A tryptophan on a loop marked one end of the binding site on the target, an SGNH hydrolase-type esterase domain-containing protein from Ajellomycetaceae. The starting design was a 63-residue minibinder that met the site with two helices. All structures and binding outcomes were predicted from modeled complexes, and none was measured.

Target sequence: MNVAPLDLLPLYALPEMGGVQGGPFWPDKPENITQVSCRMREAVVAVNEIMELKIKGSMRQRYRGASIALFDTYSLITDMYYHPSQYFTGTEPPNVEDWVKKCDARGQNCEEQPSPDSFMWYDELHPSEQTGRIIAQHFVQVVEGVSAYAKYFD

Starting binder: NKLKKFLKFIDDLIDEILDYLFKASKKDDDDDDDDDDGYIKIIELSMFFFYIFKYALKEYVEN

Here is the predicted structure of the unmutated complex.
């Protein structure tokens, strides 16, 4: 039996973690967003490490005989952020900071930007369709045992 | 204390997620369904769990 849990992507890199104003998903955004983002990074790294330890230990004992792959989406998204031209295929330069669906502060009067496949994010919270496609493509490689973004535990 | 309660919550949530994924895997036959819809659903479920983690972490780091 093959199970491929995903670790947390870098939540501190979400568009809602940037900027100086709150948006529809975080209207009460803290003034010191940099400090909040730093704490979020520490928490994400800790959660991902706990997940790996549980897979190595208690999950392998509880489900003896199972093949487990941990999909390292954290590293995949990080690589996409720093090397975006390898992943984003739209007609405009890659954009890893902004998002496709721009709405006003009340979440209304939304406009989708041109070249959606150039964007890493769909809105302030959600990966773009292209980012989702890339994650799915790599998930298949994880299941097939050939991914560079996986750790395998037998 | 607040940190201990938070770590316990995270630890329990990870257990629930891993157990859920194992149970979902056992319901499938060993069939390798190459249908992108199936993989998209797993990724959407994982994004739902990321959303839960995001709100839990956000409340913790703000308080």

Each trial made swaps in the parent sequence, the best binder up to that point.

## Trial 1

I10D/K26M/K58E/E62S altered both helices. I10 had grazed target V47, and K26 had no stable contact. K58 had paired with target E16, and both K58 and E62 had touched target W26. With these swaps, predicted binding was worse than the parent's. No reliable pose emerged. Charge repulsion from target E16 may have contributed, but no swap was isolated.

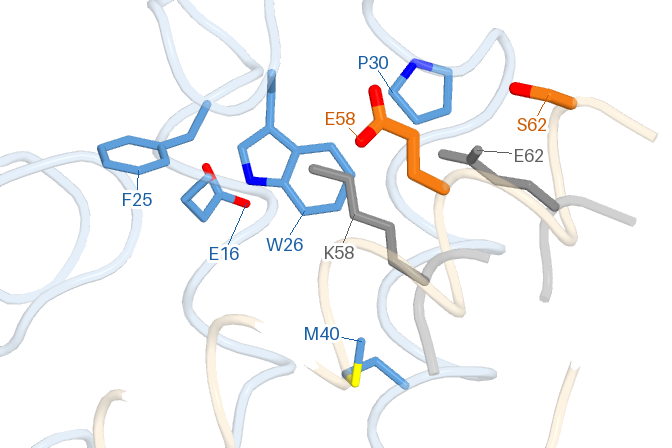
K58E/E62S near target E16 and W26, with old side chains gray, new ones orange and target residues blue. Dashes in these pictures mark polar contacts in a single prediction; a bond that most other predictions lack is treated as absent in the text.

## Trial 2

E62M replaced a glutamate that hydrogen-bonded to target W26. For predicted binding, the swap was inconsequential. The pose was uncertain, so this only weakly suggested that the bond was dispensable.

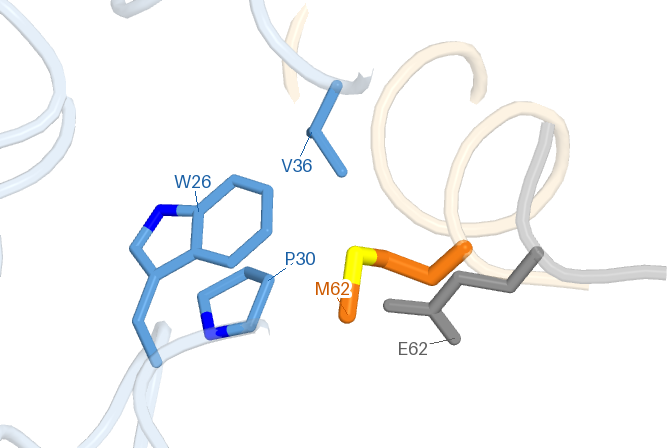
E62M near target W26, P30 and V36.

## Trial 3

In D19E/I43F/Y51D/K58R, the original residues had contacted target R62 and Y63 (D19), F139 (I43), L125 (Y51), and E16 and W26 (K58). Modeling indicated essentially unaltered binding. E19 kept both polar links and F43 added target I135 and A136, while D51 left target L125 and R58 traded target E16 for F25. Gains and losses may have canceled.

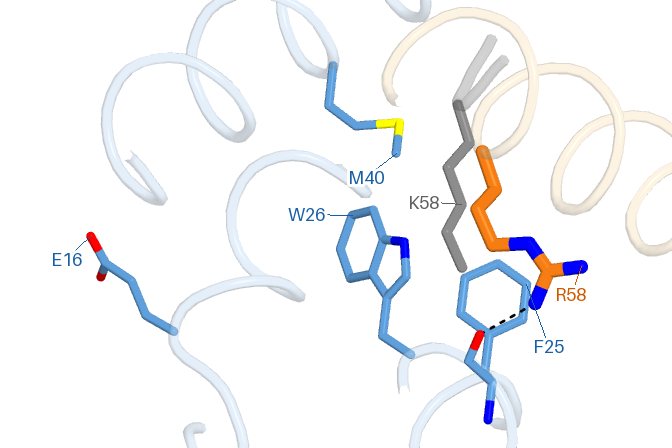
K58R near target E16, F25 and W26.

## Trial 4

L18F/F22W/Y39W/K58F placed aromatics at four positions. L18 and F22 had covered the hydrophobic patch around target M59, Y39 had touched target F139, and K58 had paired with target E16. The target was predicted to be engaged about as well as by the parent. F18 spread to target V3, Y63 and I68, W39 added target V143, and F58 reached target M40. Lost polar links at binder positions 19 and 58 perhaps offset the broader packing.

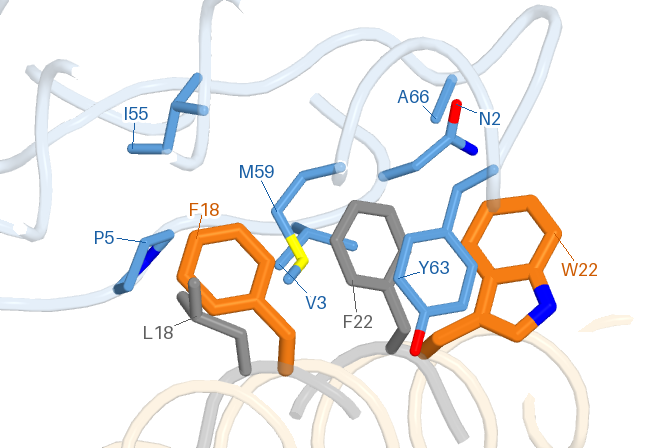
L18F/F22W near target V3, M59 and Y63.

## Trial 5

M47R replaced a methionine lying against target L9 and P127. The swap was harmful to predicted binding. No dependable pose was obtained, though a charge would plausibly suit these nonpolar neighbors poorly.

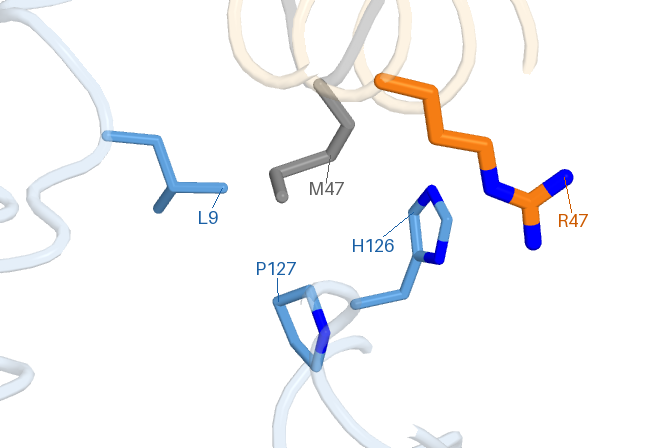
M47R near target L9, H126 and P127.

## Trial 6

In L18F/I42Q/I43F/K58H, L18 had touched target P5, I55 and M59, both isoleucines target F139, and K58 target E16 and W26. Modeling indicated greatly improved binding, and this variant became the parent sequence.

F18 packed against target I55, M59 and I68, and F43 against target I135, A136 and F139. Q42 hydrogen-bonded to the backbone of target A4, while H58 lay against target W26 and M40. The rings may have filled hydrophobic surface while the glutamine secured the target's N-terminal loop. No swap could be credited alone, and both phenylalanines had already appeared in neutral combinations.

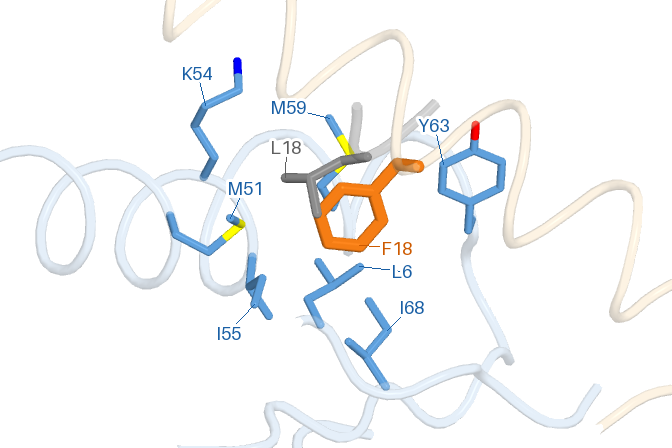
L18F near target I55, M59 and I68.

## Trial 7

F50M replaced a ring that touched target D7, L9, I77 and P127 in the new parent. With it in place, predicted engagement was better, and the swap was carried forward. M50 settled against target L8, L9 and L11, probably because a flexible nonpolar chain fitted these leucines better than a rigid ring.

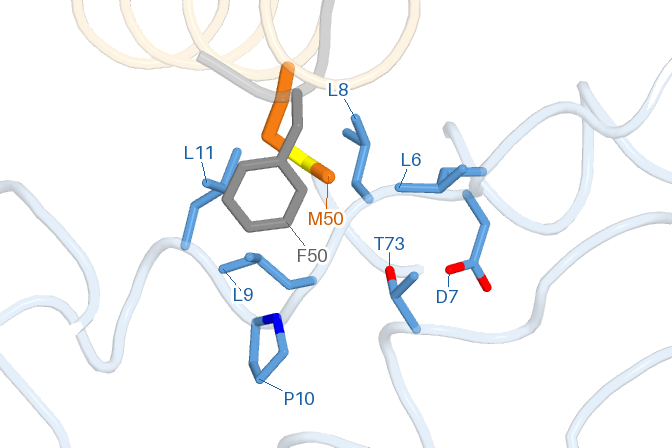
F50M near target L8, L9 and L11.

## Trial 8

N63S changed the binder's last residue, which had no stable target contact. The swap was very harmful to predicted binding. S63 made no lasting contact either. Distant binder Y39 lost target A4 and F139, but the contacts did not explain so large an effect.

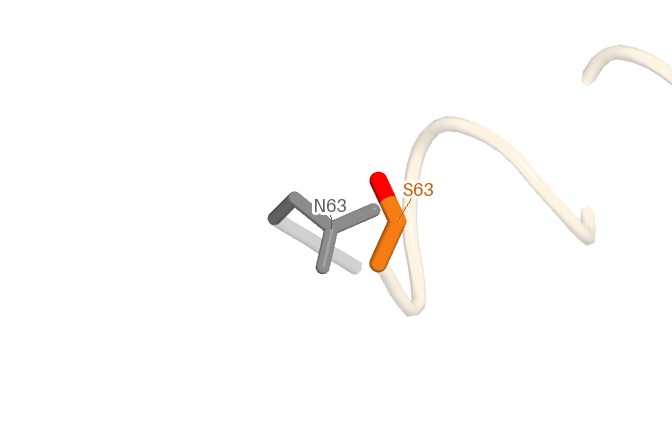
N63S, with no target residue close enough to draw.

## Trial 9

F53R removed a ring packed against target L8 and V47. Modeling indicated impaired binding. R53 formed a salt bridge with target D7, which apparently did not repay the lost hydrophobic packing.

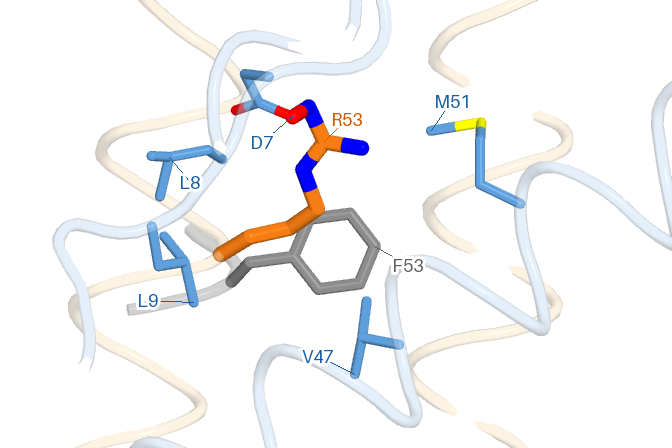
F53R near target D7, L8 and V47.

## Trial 10

D19Q replaced an aspartate that paired with target R62 and hydrogen-bonded to target Y63. The target was predicted to be engaged less well than by the parent. Q19 merely brushed target Y63. Since glutamate had kept both links in trial 3, negative charge probably mattered more than length.

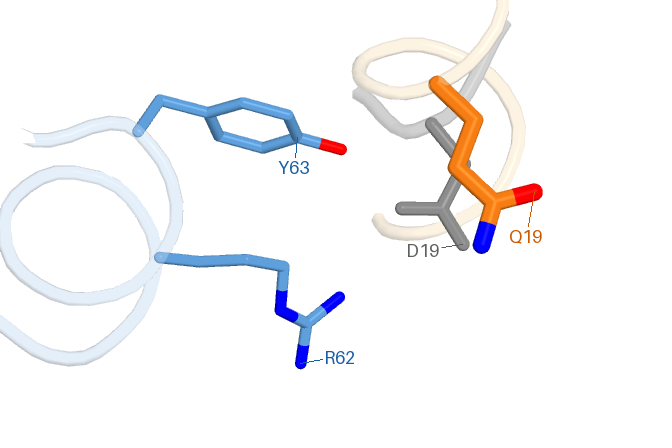
D19Q near target R62 and Y63.

## Trial 11

Y39F removed the hydroxyl from a ring touching target N2, A4, F139 and V143. For predicted binding, this made little difference. F39 kept these contacts except for trading target A4 for M1, suggesting that the hydroxyl contributed little.

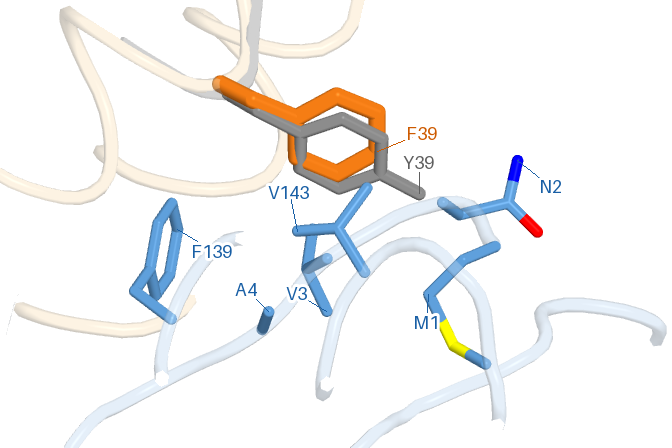
Y39F near target N2, F139 and V143.

## Trial 12

Y51Q replaced a tyrosine that packed on target L125 and hydrogen-bonded to its backbone. Modeled binding was about the same. Q51 only grazed target H126, while binder H58 gained a hydrogen bond to target E16. As in trial 3, the tyrosine appeared replaceable.

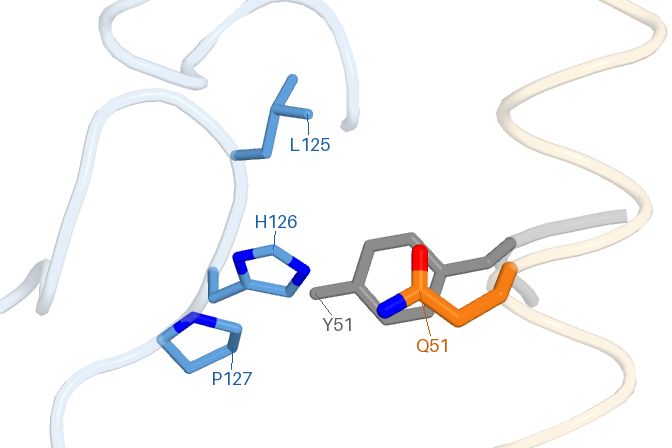
Y51Q near target L125 and H126.

## Trial 13

D37L changed a binder loop residue in marginal contact with target M1 and N2. Predicted engagement roughly matched the parent's. L37 made no persistent contact, consistent with a peripheral position.

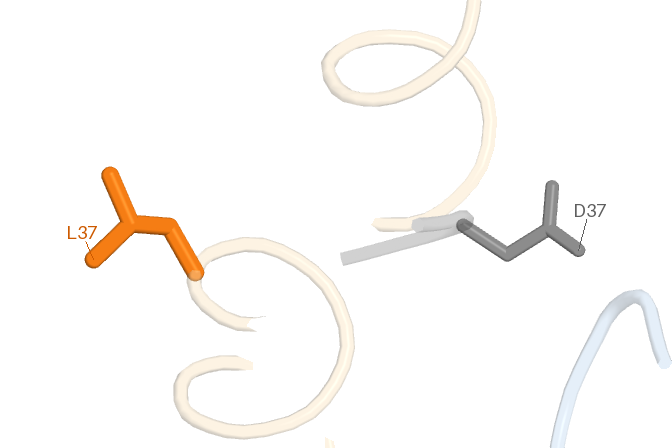
D37L, with the old binder laid onto the new pose and no target residue close enough to draw.

## Trial 14

L57V shortened a side chain nestled among target M40, A43, V44 and V47. The swap was detrimental to predicted binding. V57 retained only target M40, so it probably underfilled this patch. Valine also favors helices less than leucine does.

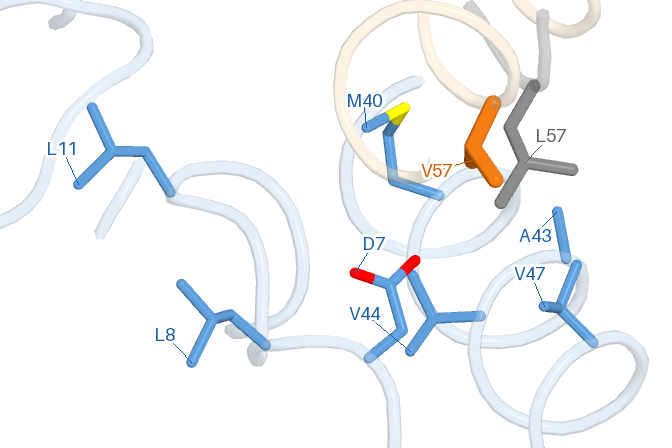
L57V near target M40, A43, V44 and V47.

## Trial 15

D11Y replaced an aspartate salt-bridged to target K54. Modeling indicated severely impaired binding. Y11 packed against target I50 and K54 but could not pair with the lysine's charge, the likely cause of the decline.

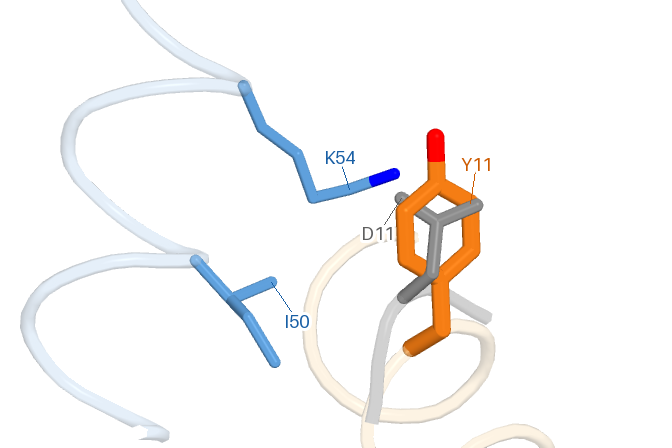
D11Y near target I50 and K54.

## Trial 16

In D15S/F43E/S46A/Y55D, D15 had paired with target K54, and F43 had packed against target L6, I135 and F139. S46 had touched target L6, and Y55 had skimmed target L125. With these swaps, predicted engagement was far worse. S15 made a hydrogen bond in place of the salt bridge, and E43 put a charge against target A136 and F139. A46 kept its contact, while D55 had no steady one. The weakened charge pairing and the acid on nonpolar surface were both plausible causes, but neither was isolated.

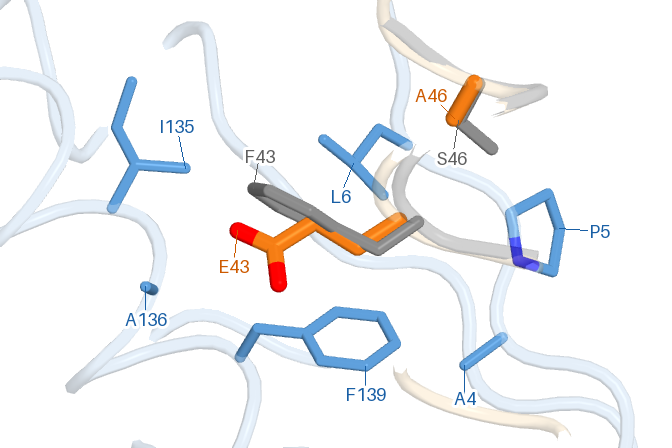
F43E/S46A near target L6, A136 and F139.

## Final design and target preferences

The best design came from trial 7 and carried L18F/I42Q/I43F/F50M/K58H. Its interface was modeled with confidence, and it was predicted to bind far better than the starting design.

Final binder: NKLKKFLKFIDDLIDEIFDYLFKASKKDDDDDDDDDDGYIKQFELSMFFMYIFKYALHEYVEN

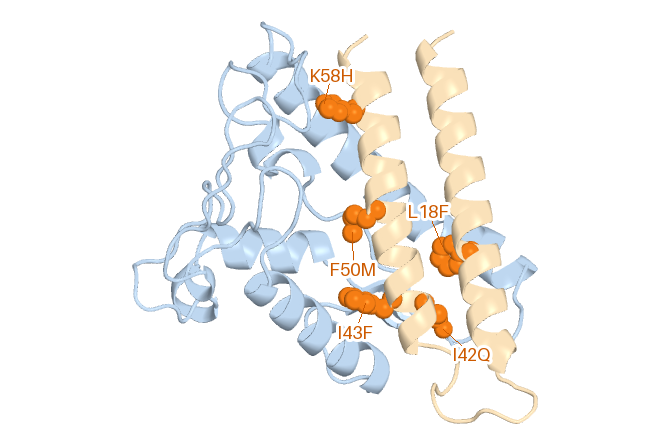
The final complex, with the target pale blue, the binder pale orange and the changed side chains as orange spheres.

The predictions favored a hydrophobic second helix, with flexible methionine at binder position 50 against the target's loop leucines, phenylalanine at 53 against target L8 and V47, and leucine at 57 against target M40 through V47. On the first helix, they favored acids at 11 and 19, facing target K54 and R62, and possibly at 15. F18, Q42, F43 and H58 were supported only as a group, supplying rings for nonpolar surfaces and an amide for the target's N-terminal backbone.

Binder positions 37, 39 and 51 tolerated the swaps tried. The predictions argued against arginine at 47 or 53, shortening 57 to valine, neutralizing 11 or 19, probably an acid at 43, and, for unexplained reasons, serine at 63.